User: The target is the BON domain protein from Planctomycetaceae: MQKLQEPTLPNDFINRRIESSIHQIGYPQLKTIRCESNGSTLILRGELPSYYQMQLALKIAVKEPWIDQIDNHIRIVPNNLDQHPVY

The starting nanobody, numbered sequentially along its chain: QVQLQESGGGLVQAGGSLRLSCAASGNIDGILRMGWYRQAPGKERELVAGILFDGDINYADSVKGRFTISRDNAKNTVYLQMNSLKPEDTAVYYCAVLSLSSTGGNRARLYWGQGTQVTVSS

Modelled complex:
Amino acid sequence: MQKLQEPTLPNDFINRRIESSIHQIGYPQLKTIRCESNGSTLILRGELPSYYQMQLALKIAVKEPWIDQIDNHIRIVPNNLDQHPVY
Amino acid sequence: QVQLQESGGGLVQAGGSLRLSCAASGNIDGILRMGWYRQAPGKERELVAGILFDGDINYADSVKGRFTISRDNAKNTVYLQMNSLKPEDTAVYYCAVLSLSSTGGNRARLYWGQGTQVTVSS
């Protein structure tokens, strides 16, 4: 199966567009999400407090027509972030 | 995984219409997007139309107003109604599904049909 070719636009421009769309959803933690692309693979990284917010980020990513694959490296870190013991 | 069965291609004169169908089966619970791509001889494969899991639709600029994508959720089937066909629409049309892998759910990837030929004569 032949892979799709990405447009000639710089990857950095495309990644920033996707990030901006995710950041504009309105949850503060979504602003931690960063996008990288490697050919036709989109890689998502960051920390979110719930699977619901992760699904919102994924919804933006799946709109991109050039993507063959999404690698989701977003970690779920529940909102109880006050402190943990330091040793 | 996801299996895809396409139908509806053929030969048509310019200005004519065709309707493509694609039925998805197998592990369909992870489908995030269904759609149609096309590849003309000597060109790269391009997205024609896609429909997301929430019903949002997108089209390539070259087909807006002429092509309509729709989905029958009960049958897990996506359709592409192609009207006002032009010779430049001649290509192999592929059904494609972006779906989560069955392992872990970390990765979504594109699954492809075998393609159906659409030929538009002038």

Reply: All structures and effects on binding described here come from prediction, not from laboratory measurement.

User: The first step puts tyrosine in place of the binder's Leu32, in CDR1. How should that rank against the starting design?

Reply: Level with it, by prediction. The ring rests against target Val62, as leucine does, and finds no new partner, while some framework contacts with the target's N-terminus drop away. The starting design remains the current lead.

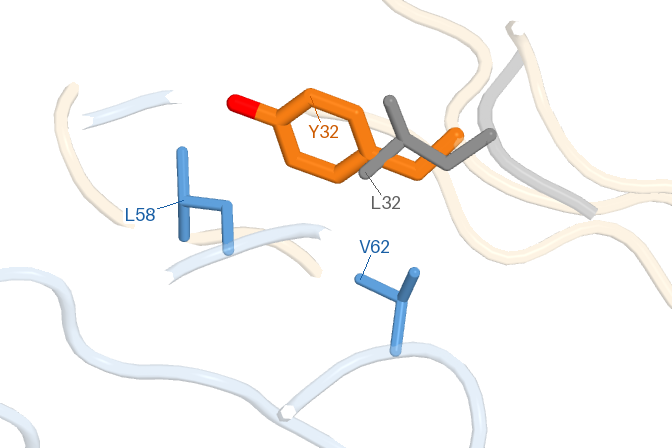
Tyrosine in place of Leu32 near target Leu58 and Val62, with the old side chain gray, the new one orange and target residues blue. The close-ups each come from a single predicted structure, whose polar contacts are dashed; the description keeps to bonds found in a majority of the models.

User: Would serine in place of Asp29, with isoleucine in place of Leu52, make the binder better?

Reply: Probably, yes, and by a large predicted margin. Position 29 in CDR1 has no lasting target contact either way. In CDR2, Ile52 keeps leucine's contacts with Val62 and Lys63 on the target helix and adds Lys59, while binder Phe53 now reaches Val62. Isoleucine's branching may fit the helix better, though neither mutation is tested alone. Both enter the current lead.

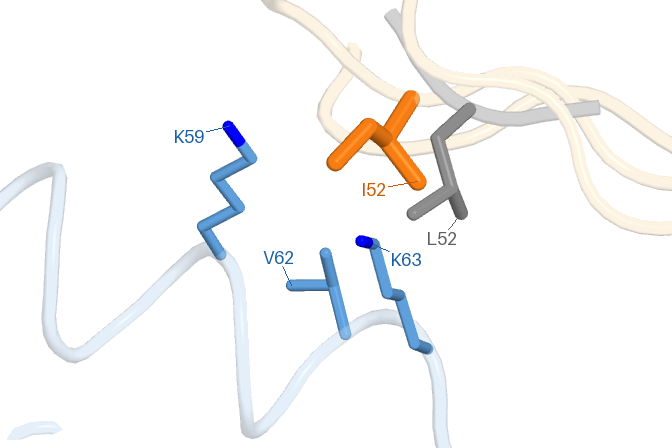
Isoleucine in place of Leu52, with target Lys59, Val62 and Lys63.

User: Hypothetically, would tyrosine in place of Leu32, now with phenylalanine in place of Asn58, make binding worse or better?

Reply: Better, the prediction says. This time Tyr32 extends beyond target Val62 to Leu58 and Ile70, covering a hydrophobic patch between helix and strand. In CDR2, Asn58 only grazes target Lys63, whereas Phe58 lies against it, plausibly along its hydrocarbon stem. The credit can't be divided, and both are carried forward.

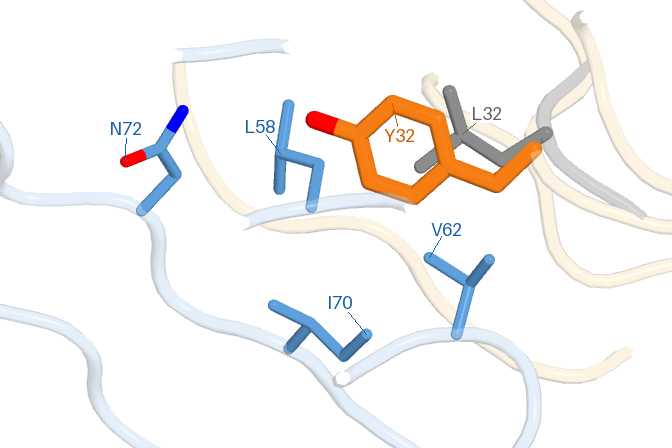
Tyrosine in place of Leu32, with target Leu58, Val62, Ile70 and Asn72.

User: How should histidine in place of Arg33, plus asparagine in place of Arg109, rank against the current lead?

Reply: Far below it, with no reliable binding arrangement predicted. In the lead, CDR1's Arg33 hydrogen-bonds to the backbone of target Val62 and Glu64, where the helix ends, and CDR3's Arg109 bonds to target Gln69. Both replacements are shorter and may not span those gaps.

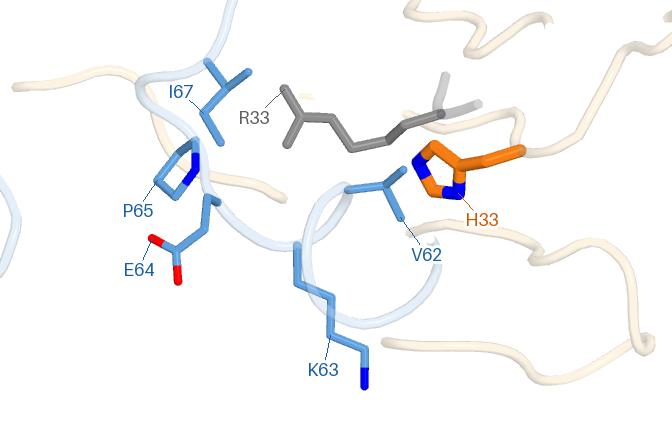
Histidine in place of Arg33, with target Val62, Glu64 and Pro65.

User: Would methionine in place of Phe53 and arginine in place of Leu98 improve it?

Reply: Probably not; it looks far worse, and the model can't place the binder with confidence. The lead's Phe53 lies along target Gln55, Leu58, Lys59 and Val62, while Leu98 in CDR3 touches target Val62 and Ile70. Losing the ring could hurt, as could pushing a charge against hydrophobic residues.

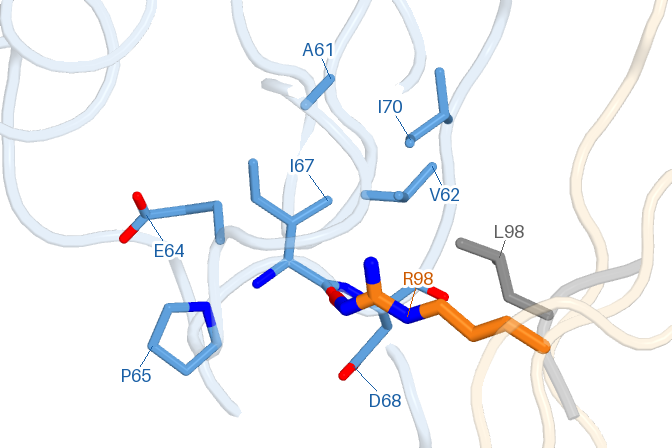
Arginine in place of Leu98, with target Val62, Ile67 and Ile70.

User: Would phenylalanine in place of Tyr32, with tyrosine in place of Arg109, weaken or strengthen binding?

Reply: Weaken it greatly, by prediction. Phe32 keeps target Val62 but loses Leu58 and Ile70. Tyr109 still leans on target Gln69, without arginine's hydrogen bond. Either loss could contribute.

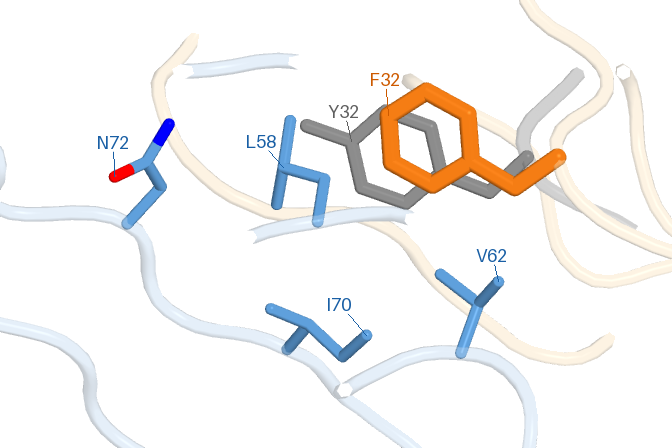
Phenylalanine in place of Tyr32, with target Leu58, Val62 and Ile70.

User: Where does phenylalanine in place of Tyr32 rank on its own?

Reply: Below the current lead in predicted binding. Again the ring touches only target Val62, so tyrosine's hydroxyl seems to help it reach, or settle against, Leu58 and Ile70. The drop is smaller than in the previous step, suggesting that replacing Arg109 carries its own cost.

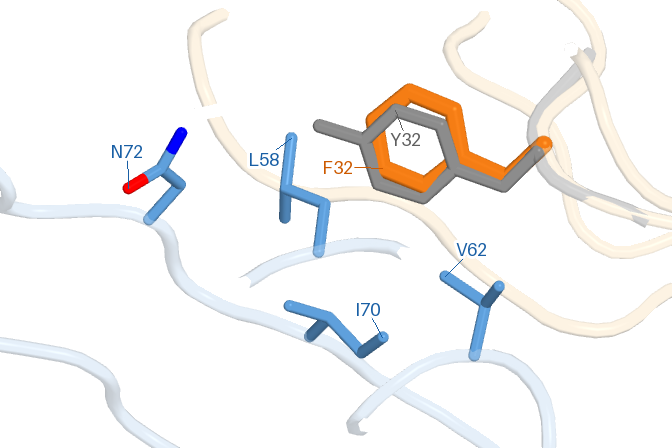
Phenylalanine in place of Tyr32 as a single mutation, with target Leu58, Val62 and Ile70.

User: Would tyrosine in place of Arg33 make the binder better?

Reply: Probably not; the prediction is far worse. Tyr33 rests on target Val62, but the hydrogen bonds to the Val62 and Glu64 backbone disappear. The binder shifts, making new framework bonds while its Tyr32 leaves target Leu58 and Val62. This single mutation suggests that Arg33 anchors the binder: a long, positive hydrogen-bond donor suits the exposed carbonyls at a helix's end.

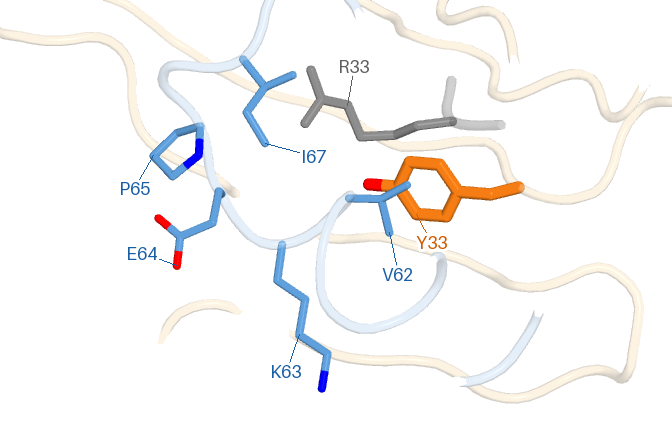
Tyrosine in place of Arg33, with target Val62, Glu64 and Pro65.

User: Hypothetically, would phenylalanine in place of Leu98 make it worse or better?

Reply: Worse, in the model. Leucine touches target Val62 and Ile70, whereas the ring leaves Val62 and lies along Ile67, Asp68, Gln69 and Ile70. Binder Phe53 loses Val62 too. The ring may be too bulky to sit between helix and strand, so touching more residues brings no gain.

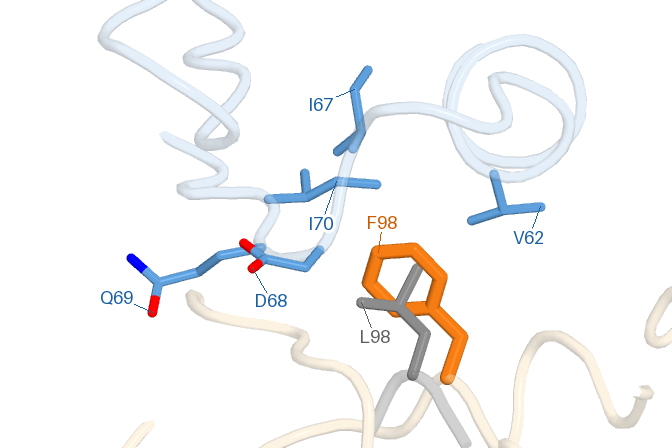
Phenylalanine in place of Leu98, with target Val62 and Ile67 through Ile70.

User: How should phenylalanine in place of Tyr32, plus glutamine in place of Arg33, be ranked?

Reply: Far below the current lead, with no dependable complex predicted. Phe32 is already unfavorable alone. Glutamine can donate hydrogen bonds, but it is shorter than arginine and uncharged, so it may fail to hold the target backbone at Val62 and Glu64.

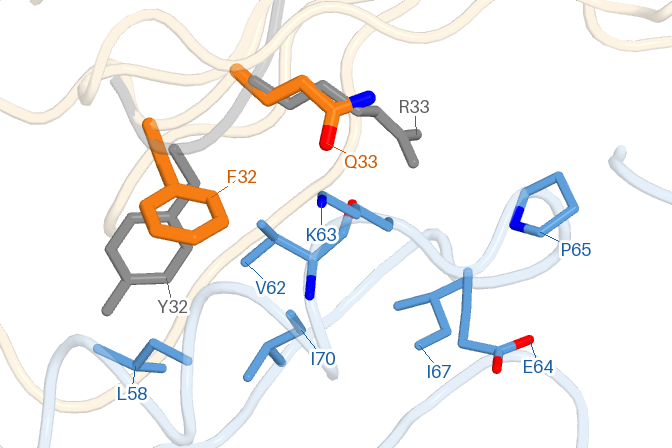
Phenylalanine in place of Tyr32 and glutamine in place of Arg33, laid onto the earlier design's pose near target Leu58, Val62, Glu64 and Ile70.

User: Would glutamate in place of Asp54 and lysine in place of Asn106 help?

Reply: Probably not; predicted binding is worse. In CDR2, Glu54 keeps the salt bridge to target Lys59 and adds a hydrogen bond to Gln55. In CDR3, Lys106 keeps the main-chain pairing with target Asn72 but loses asparagine's additional bonds to the Asn72 backbone and His73. Binder Arg33 also releases target Glu64. Those losses may outweigh the gains.

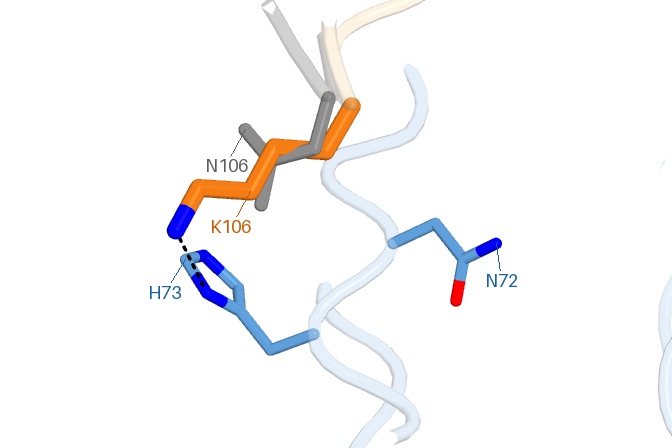
Lysine in place of Asn106, with target Asn72 and His73.

User: Would proline in place of Tyr32, with phenylalanine in place of Arg33, leave it worse or better?

Reply: Far worse, by prediction, and no trustworthy placement emerges. Proline lacks tyrosine's reach toward target Leu58 and Ile70 and may distort CDR1. Phenylalanine's side chain can't donate hydrogen bonds to the target backbone. The two effects aren't separated here.

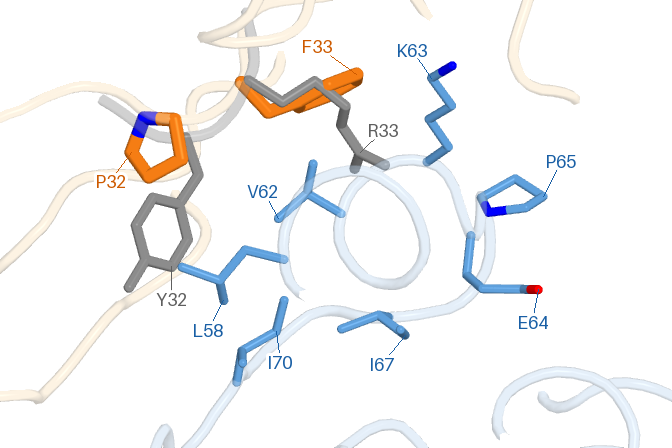
Proline in place of Tyr32 and phenylalanine in place of Arg33, laid onto the earlier design's pose near target Leu58, Val62, Glu64 and Ile70.

User: Where should lysine in place of Tyr32, with serine in place of Ile52, rank?

Reply: Far below the current lead, the model says. Lys32 retains only target Val62. Ser52 just brushes target Lys63, giving up isoleucine's hold on Lys59 and Val62. The binder moves, and its Phe53 loses target Gln55 and Leu58. Both mutations remove hydrophobic bulk facing the helix, a likely cause.

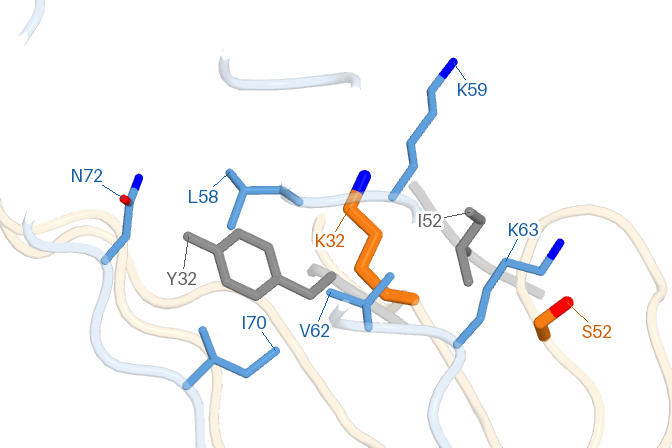
Lysine in place of Tyr32 and serine in place of Ile52, with target Leu58, Lys59, Val62 and Lys63.

User: Would leucine in place of Ala108 make the binder better?

Reply: Probably, yes; predicted binding improves. This CDR3 position pairs with target Ile70 through the backbone. Leucine preserves that hydrogen bond and adds side-chain contact with Ile70, which alanine is too small to provide. Although binder Phe53 loses target Leu58, the added hydrophobic cover plausibly explains the gain. Leu108 joins the current lead.

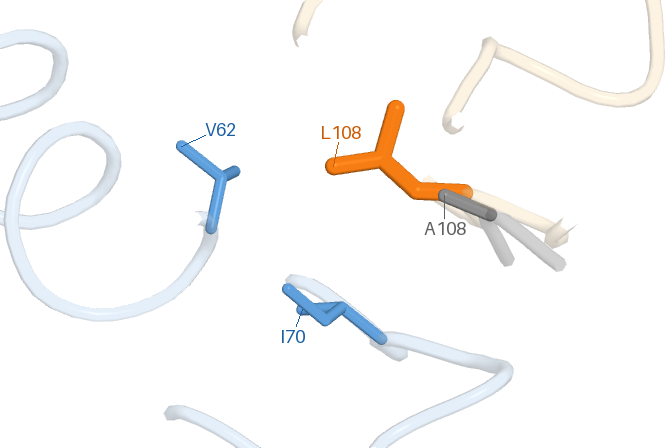
Leucine in place of Ala108, with target Val62 and Ile70.

User: Hypothetically, would threonine in place of Ile57 make it worse or better?

Reply: Neither, as predicted. This CDR2 position makes no consistent target contact with either side chain, which probably explains the tolerance. The lead keeps Ile57.

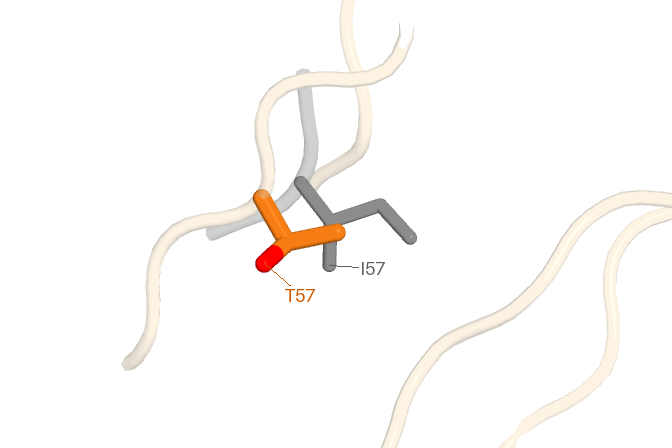
Threonine in place of Ile57, with no target residue close enough to draw.

User: How should tyrosine in place of Asp54, plus histidine in place of Leu108, rank?

Reply: Far below the current lead; the prediction finds no convincing binding arrangement. Tyrosine can't form aspartate's salt bridge with target Lys59, and histidine brings a polar ring to where leucine meets target Ile70. Either could be responsible.

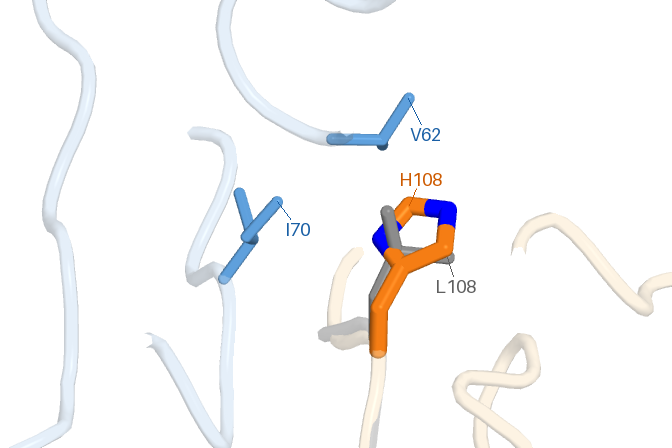
Histidine in place of Leu108, with target Val62 and Ile70.

User: Would tyrosine in place of Phe53 and glutamate in place of Asp54 be an improvement?

Reply: Probably not; it looks far worse in the model. Phe53 lies against target Gln55 and Lys59, but Tyr53 has no stable contact. Glu54 switches the salt bridge from target Lys59 to Lys63, and binder Ile52 loses Lys59 as well. These chemically modest mutations together appear to loosen CDR2's grip on the helix.

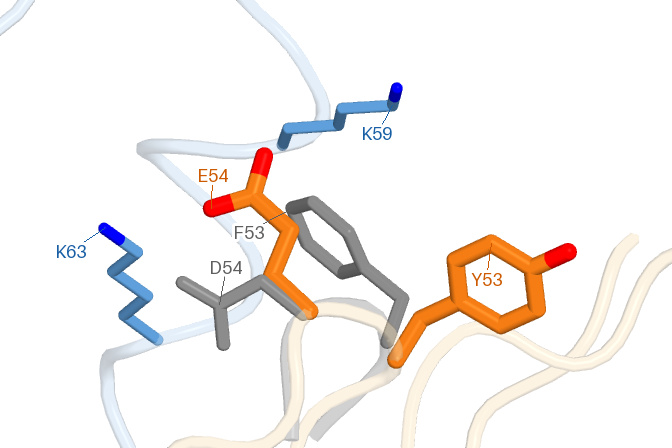
Tyrosine in place of Phe53 and glutamate in place of Asp54, with the old binder laid onto the new pose near target Lys59 and Lys63.

User: Would leucine in place of Phe53, with tyrosine in place of Leu108, weaken or strengthen binding?

Reply: Weaken it, by prediction. Leu53 loses the ring's contacts with target Gln55 and Lys59. Tyr108 keeps both the backbone bond and side-chain contact with target Ile70, and reaches Leu58. That points tentatively to position 53, though binder Asn106 also loses target His73, and neither mutation is isolated.

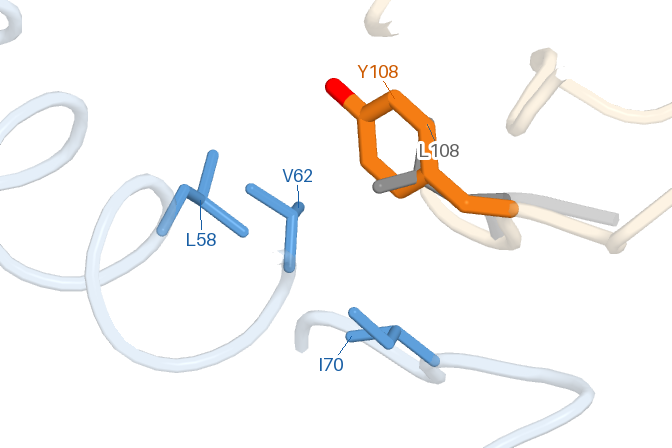
Tyrosine in place of Leu108, with target Leu58, Val62 and Ile70.

User: How should tyrosine in place of Arg33, with methionine in place of Ile52, be ranked?

Reply: Far below the current lead in predicted binding. Tyr33 again touches target Val62 without arginine's backbone bonds, and the binder shifts. Met52 meets target Gln55, Leu58 and Lys59 instead of Lys59, Val62 and Lys63. Tyr33 alone causes a large drop in an earlier lead, so this says little about methionine.

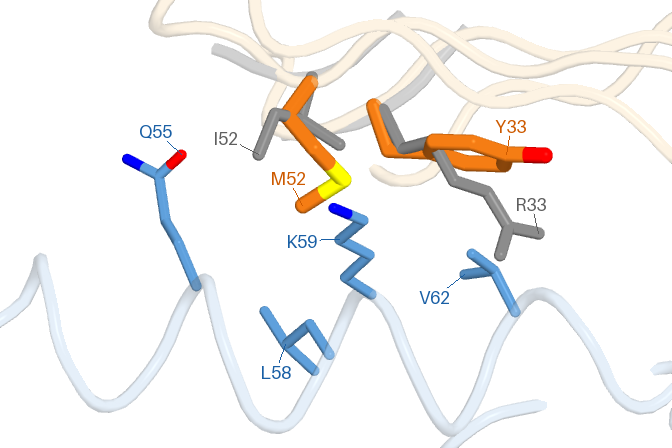
Methionine in place of Ile52 and tyrosine in place of Arg33, with the old binder laid onto the new pose near target Gln55, Leu58, Lys59 and Val62.

User: Which design comes out best, and what does this target want?

Reply: The best carries Ser29, Tyr32, Ile52, Phe58 and Leu108. It is predicted to bind far better than the starting design, with a confidently modelled interface: QVQLQESGGGLVQAGGSLRLSCAASGNISGIYRMGWYRQAPGKERELVAGIIFDGDIFYADSVKGRFTISRDNAKNTVYLQMNSLKPEDTAVYYCAVLSLSSTGGNRLRLYWGQGTQVTVSS

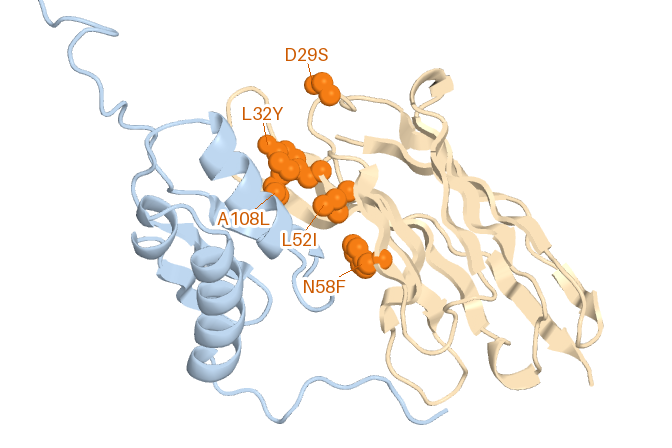
The whole final complex, with the target pale blue, the binder pale orange and side chains that differ from the start as orange spheres.

The predictions favor hydrophobic cover over the target helix and neighboring strand. That means binder Tyr32 against target Leu58 and Val62, Leu98 against Val62, and Leu108 against Ile70. In CDR2, Ile52, Phe53 and Phe58 line the helix, while the acidic Asp54 and Asp56 pair with target Lys59 and Lys63, although the evidence for CDR2 comes from paired mutations, and Asp56 is never varied.

They also favor precise polar anchors. Binder Arg33 holds the backbone of target Val62 and Glu64, and CDR3 positions 106, 108 and 110 pair with the backbone of target Asn72, Ile70 and Asp68. Asn106 adds a bond to target His73, and Arg107 a salt bridge to Asp71.

The clearest things to avoid are replacing Arg33, removing Tyr32's hydroxyl and enlarging Leu98 to phenylalanine. Less certainly, the predictions disfavor a small polar residue at 52 and changes to Phe53, Asp54, Asn106 or Arg109.